Mutating a nanobody against a HigA family antidote

The target is the addiction module HigA family antidote from the Telluria group: MDESLEEIHPGEILFEEFMRPLAMSAQQLGDSLGLPAPTIEAFIQGQASVSEDLAQSLGAYFETSPAFWLNLQAEYDRRVAASNTAARA

The starting nanobody, numbered sequentially rather than by an antibody scheme, is: DVQLVESGGGSVQAGGSLRLSCAASGKTSNIKAMGWFRQAPGKEREGVAAGILSNGSTYYADSVKGRFTVSLDNAENTVYLQMNSLKPEDTALYYCAAFGYDKYATDISDLLTYWGQGTQVTVSS

All structures and effects on binding here are computed from a model's view of the interface, not measured.

What does Y101F+Y104F do in CDR3, where Y101 rests against target F18 and T64, and Y104 grazes target S65? The variant ranks lower, so the start remains the working design. No reliable complex emerges to explain why, though the only chemical change is the loss of two hydroxyls, suggesting that at least one is useful.

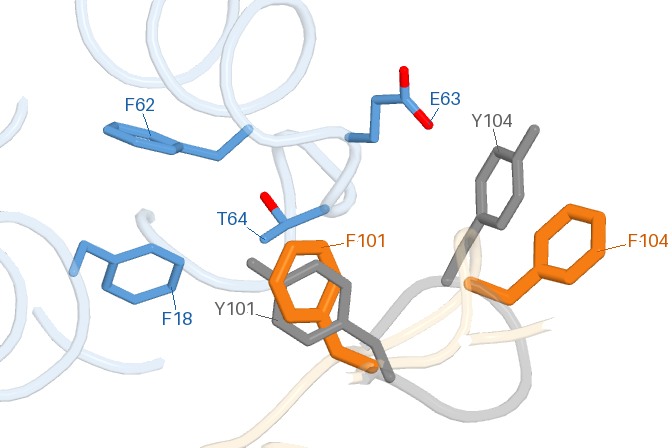
Y101F+Y104F is shown near target F18, F62, E63 and T64, with old side chains gray, new ones orange and target residues blue. Only one of the repeated predictions is pictured each time, with dashes for its possible hydrogen bonds; the text counts only contacts that most of the models share.

How does Y104D+A105V fare, given that Y104 only brushes target S65 and A105 makes a backbone hydrogen bond with it? The pair is predicted to improve binding and enters the working design. Binder D104 and V105 pair backbone to backbone with target E63 and S65, respectively, and the valine packs against target T64. Binder I108 gains target F68, while binder T106 and L111 lose target N71 and E17. Valine favors an extended backbone, which may help align the two loops, but neither mutation is tested alone.

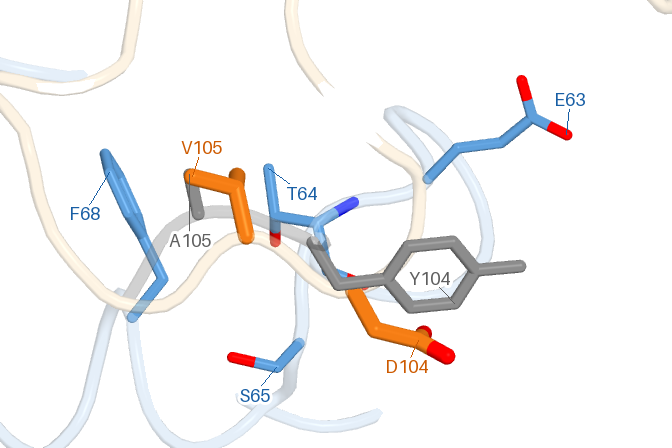
Y104D+A105V appears beside target E63, T64, S65 and F68.

What follows from A33R+S57K+F99L+V105A? Beforehand, A33 in CDR1 and S57 in CDR2 skim target L22 and Y61, while in CDR3 F99 covers target P21 and L22, and V105 holds target T64 and S65. Predicted affinity decreases sharply. The nanobody docks differently, with R33 forming a salt bridge to target E12, L99 meeting target L5 and I8, and K57 and A105 finding no lasting partner. A charge introduced beside a nonpolar patch, together with trimmed packing groups, may disfavor the original site.

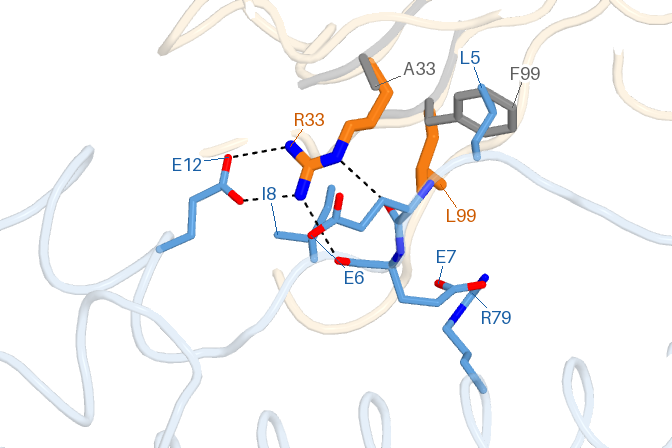
F99L and A33R are shown near target L5, I8 and E12, with the old binder laid onto the new pose.

And A33S+I52W+Y59F+D104L? Here A33 grazes target L22, CDR2 residues I52 and Y59 both engage target Y61, Y59 also meets target M24 and Q28, and D104 bonds to the backbone of target E63. This trial ranks far lower. W52 spreads over target L22, F62 and E63, and F59 retains packing but cannot hydrogen bond to target Y61, while S33 and L104 make only light contact. Both backbone pairings at binder 104 and 105 disappear, and the lost bonds may outweigh the added bulk.

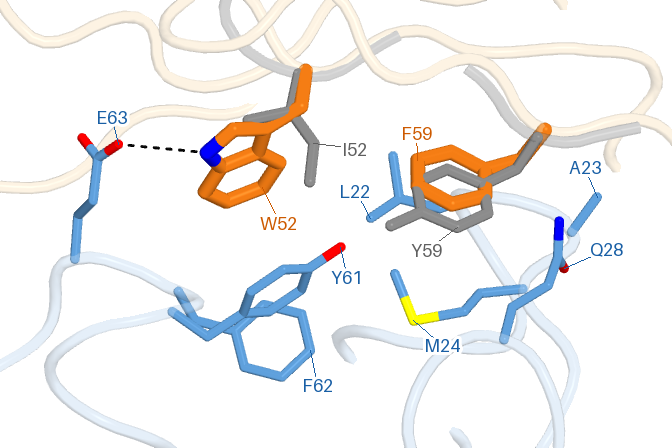
Y59F and I52W are drawn with target L22, M24, Q28, Y61, F62 and E63.

What is the effect of Y101H+D104S+V105G+D107L? Y101 lies against target F18 and T64 and bonds to the backbone of target F62, D104 and V105 pair with the target loop, and D107 skims target F68. The set is predicted to diminish binding. H101 bonds to the backbone of target E63 and no longer reaches target F18. S104 loses its pairing, G105 keeps its bonds without the packing, and L107 stays peripheral. Thinner nonpolar contact is a plausible cause.

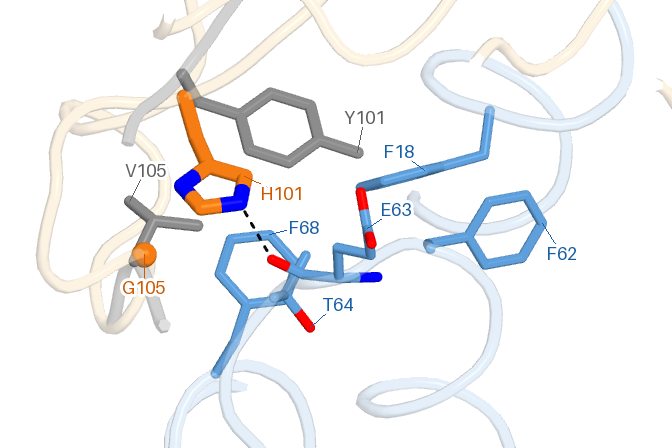
Y101H and V105G are shown among target F18, F62, E63, T64 and F68.

Where does I52M+Y101K+K103Y+D107W land, when I52 leans on target Y61, Y101 engages target F18, F62 and T64, and K103 and D107 brush target E63 and F68? It ranks far lower. The model cannot place this variant with confidence, so contacts offer no explanation, although a flexible, charged lysine seems a poor substitute for the ring at 101.

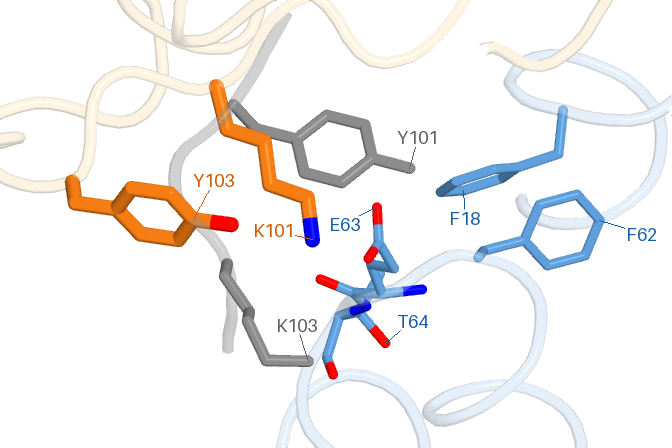
Y101K and K103Y are laid onto the earlier design's pose, near target F18, F62, E63 and T64.

What does V105F do alone, replacing the valine that packs against target T64 and bonds with target S65? It is predicted to impair binding severely, and no dependable docking remains. With the two backbones so close together, there is probably too little room for an aromatic ring.

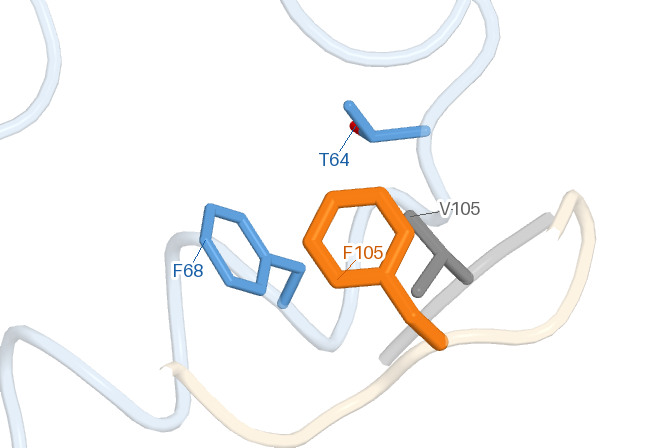
V105F is shown beside target T64 and F68.

How about N55L, at a CDR2 asparagine in faint contact with target Y61? Predicted affinity decreases. The leucine does pack against that tyrosine, and binder S54 and L111 gain target E63 and E17. However, CDR3 loses its backbone pairings at 104 and 105, and its I108 leaves target F68. The local gain seems to come at the cost of the fit elsewhere.

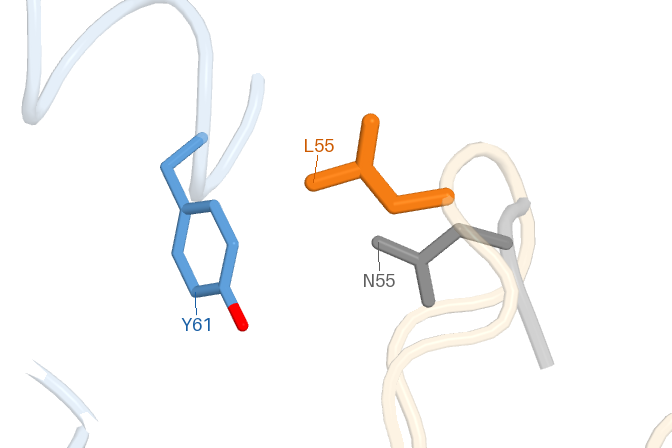
N55L is drawn next to target Y61.

What comes of A33V+S54G, at two small residues that just reach target L22 and E63, respectively? The variant ranks far lower and has no trustworthy modelled complex. A branched side chain at 33 or a more flexible CDR2 could be responsible, but the trial cannot separate them.

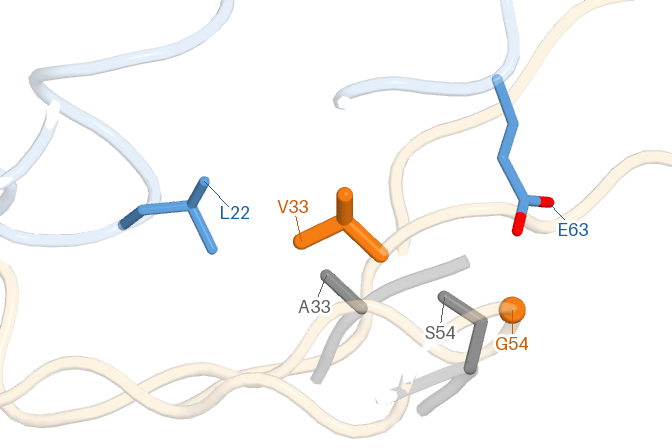
A33V+S54G appears with target L22 and E63.

How does S54N+N55A+Y101Q+D102L compare? S54 and D102 graze target E63, N55 grazes target Y61, and Y101 engages target F18, F62 and T64. The combination is predicted to diminish binding greatly. N54 gains a hydrogen bond to target E63, while A55 and L102 contribute little contact. Q101 preserves the links to target F62 and T64 but not F18. Both CDR3 backbone pairings also go, as does binder I108's contact with target F68, so a poorly seated CDR3 may be the cause.

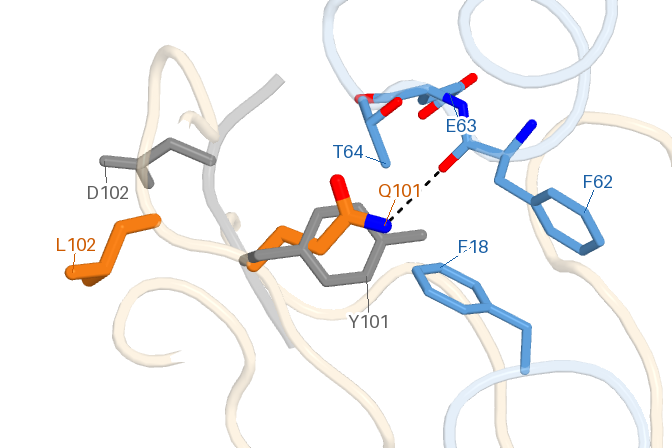
Y101Q and D102L are shown near target F18, F62, E63 and T64.

What happens with K103L+I108T, where K103 skims target E63 and I108 nestles against target I13 and F68? Predicted affinity decreases steeply, and the binding geometry becomes uncertain. A smaller, more polar threonine would plausibly suit that hydrophobic patch less well, though K103L may share the blame.

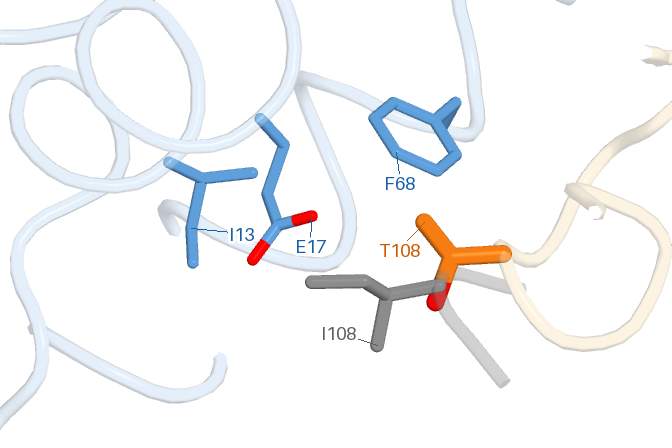
I108T is laid onto the earlier design's pose, beside target I13, E17 and F68.

What about A33F, at the CDR1 alanine that only brushes target L22? It is predicted to boost binding and joins the working design. The new ring packs against target F18 and L22. Binder Y59 picks up target L22 as binder F99 releases it, and binder T106 regains its backbone hydrogen bond with target N71. Phenylalanine probably fills a nonpolar space for which alanine, serine and valine are too short and arginine too polar.

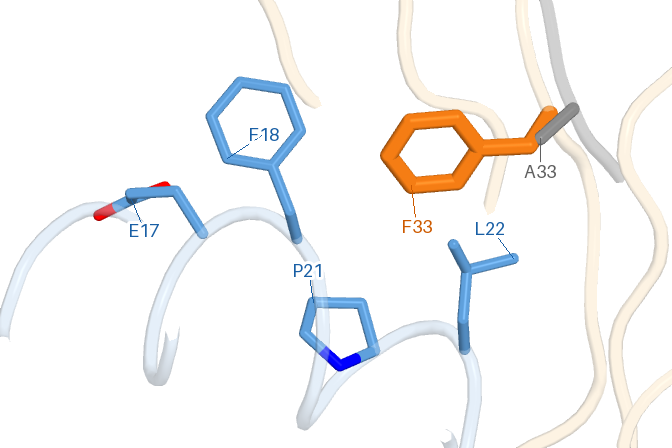
A33F is shown with target E17, F18, P21 and L22.

How does this working design respond to Y101K+V105L, which replaces the tyrosine on target F18, F62 and T64 and the valine on target T64 and S65? The variant ranks far lower, with no convincing placement on the target. Each mutation echoes an earlier setback, one removing the ring at 101 and the other enlarging 105, so either could be responsible.

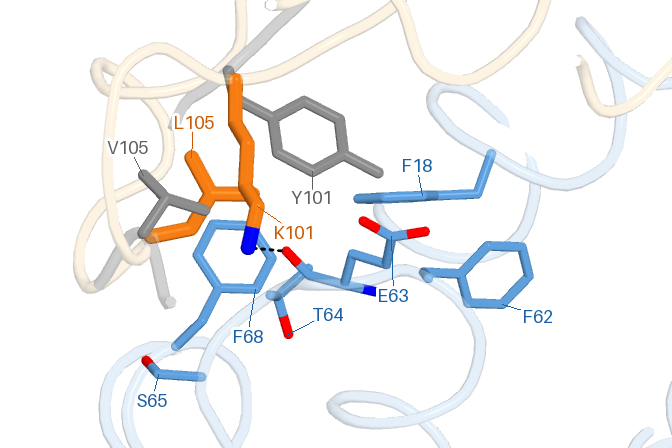
Y101K+V105L is drawn with target F18, F62, T64, S65 and F68.

What does D107S+T113D bring, given that D107 lightly touches target F68 and T113, also in CDR3, has no steady partner? It ranks about the same and is not kept. Neither new residue engages the target any further. Binder L111 gains target E17, while target E63 loses a salt bridge with binder K32 and its backbone pairing with binder D104, which suggests that those two links are not essential.

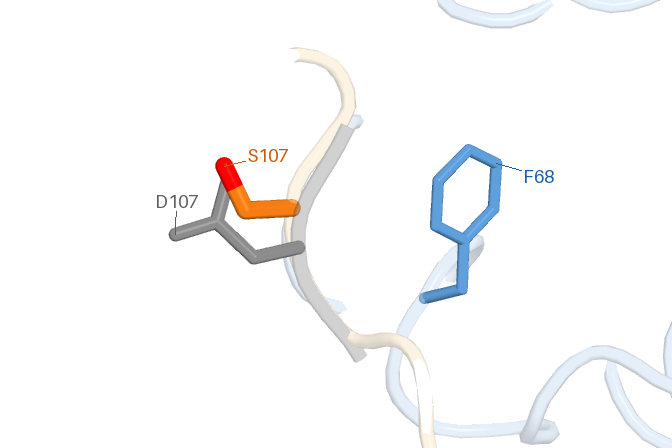
D107S is shown near target F68.

And S57N+F99T+L112K+T113D, where S57 grazes target Y61, F99 lies on target P21, and the other two make no stable contact? Predicted affinity increases, and all four mutations pass into the working design. N57 hydrogen bonds to target Y61, perhaps because it reaches farther than serine. T99 gives up the proline contact, K112 stays clear of the target, and D113 sits near the like-charged target E17. The new bond is the most visible gain, but no trial isolates it.

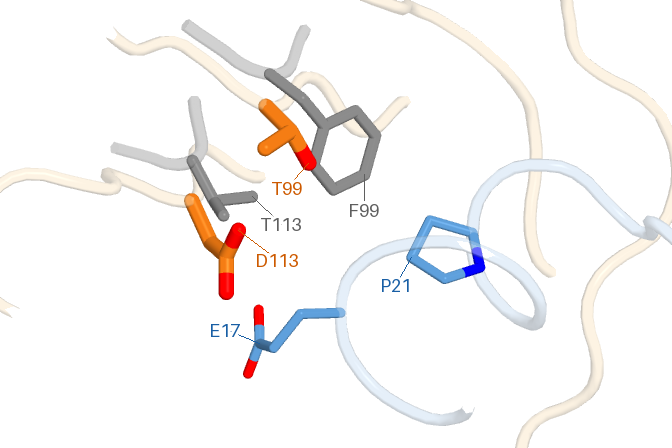
F99T and T113D appear beside target E17 and P21.

What results from I52V+D104P, when I52 packs against target L22 and Y61, and D104 pairs with the backbone of target E63? The pair is predicted to impair binding greatly. The shorter V52 scarcely reaches target L22, and P104 loses steady contact. Binder V105 loses its backbone pairing too, and binder I108 leaves target F68 and L72. Proline lacks an amide hydrogen and restricts the backbone, so it may distort CDR3 while the valine loosens CDR2 packing.

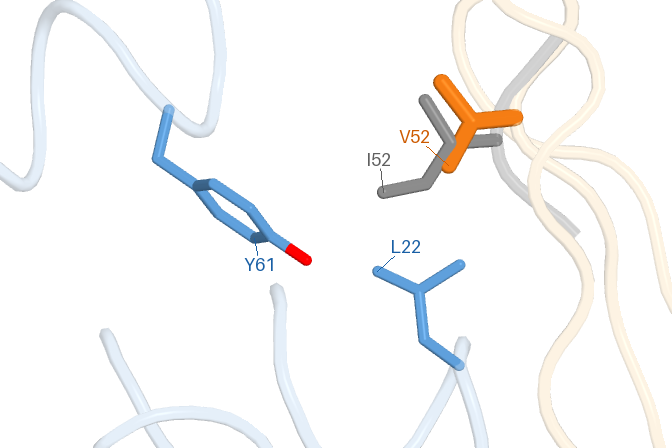
I52V is drawn with target L22 and Y61.

How does A50I+D104I+I108R+L111V turn out? A50 in CDR2 sits against target L22, D104 bonds with target E63, and I108 and L111 together cover target I13, F18, F68 and L72. It ranks far lower, and the model settles on no reliable arrangement. Arginine facing a hydrophobic patch is one likely liability among several.

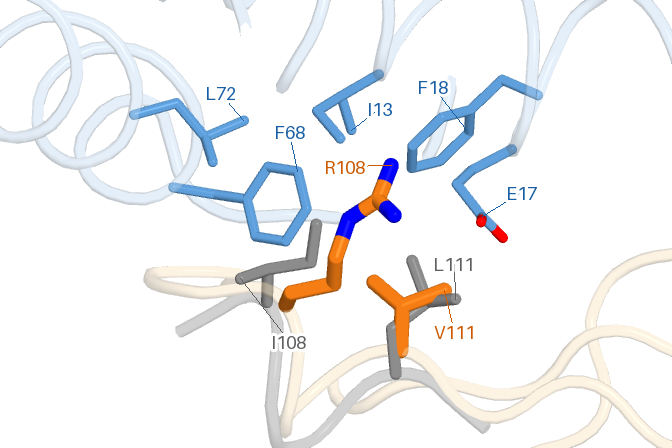
I108R and L111V are laid onto the earlier design's pose, near target I13, F18, F68 and L72.

What does L53W do at a CDR2 position with no lasting target contact? Predicted affinity is essentially unchanged, and the working design keeps its leucine. Tryptophan finds no partner either, probably because this side chain lies outside the interface.

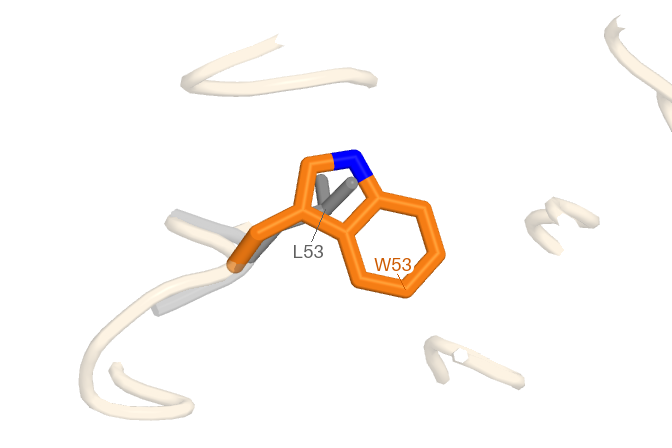
L53W is shown with no target residue close enough to draw.

Where does Y59E+D104N+V105Y+L111Y rank? Y59 spans target L22, M24 and Q28 and bonds to target Y61, D104 and V105 hold the target loop, and L111 meets target F18 and F68. It ranks far lower. Without a credible complex the cause is uncertain, but the large ring at 105 recalls V105F, and glutamate would hardly reproduce the broad packing at 59.

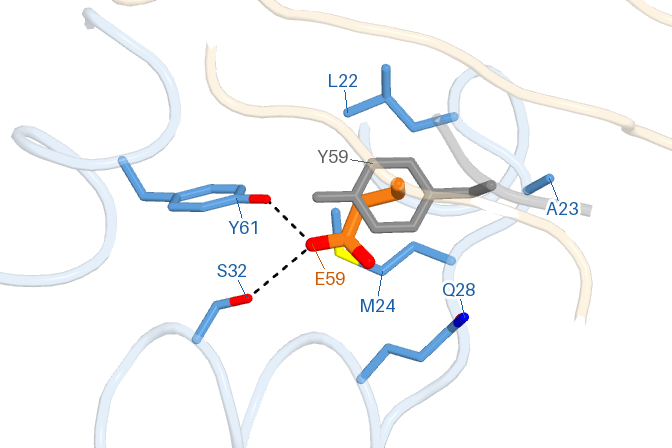
Y59E appears among target L22, M24, Q28 and Y61.

The best design overall carries A33F+S57N+F99T+Y104D+A105V+L112K+T113D. It ranks far higher than the start, and its interface is predicted with moderate confidence.

Its sequence is: DVQLVESGGGSVQAGGSLRLSCAASGKTSNIKFMGWFRQAPGKEREGVAAGILSNGNTYYADSVKGRFTVSLDNAENTVYLQMNSLKPEDTALYYCAATGYDKDVTDISDLKDYWGQGTQVTVSS

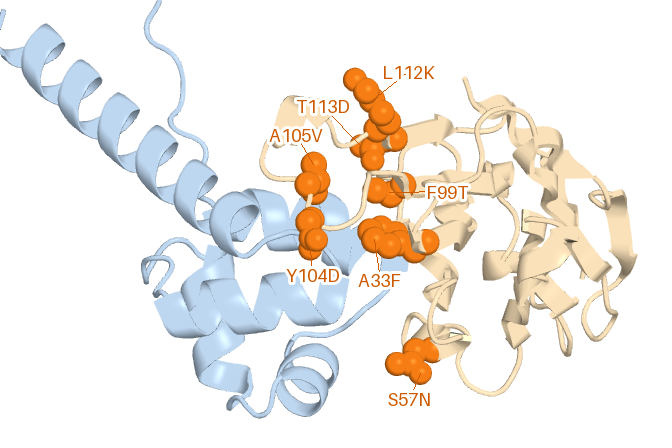
The whole final complex is shown with the target pale blue, the binder pale orange and side chains that differ from the start as orange spheres.

What, then, does this target want from a binder? The predictions favor nonpolar cover for two patches. Target F18, P21 and L22 take a phenylalanine at binder 33, the only improvement traced to a single mutation, supported by binder F37, A50 and I52. Target I13, F68 and L72 take the aliphatic binder I108, with binder L111 alongside on target F18 and F68. Around these patches, the favored design uses tyrosines at 59 and 101, which both pack and hydrogen bond, and an asparagine at 57 that bonds to target Y61.

The predictions also favor a CDR3 that runs backbone to backbone along target E63 to S65, best achieved here with aspartate at 104 and a compact valine at 105. They argue against an aromatic ring at 105 and against leucine at 55, whose added contact comes with the loss of that pairing. Replacing binder Y101 or putting polar or charged residues at 108 also looks unfavorable, although that evidence comes only from combined mutations. Extra bulk away from the target, as at binder 53, brings no predicted gain.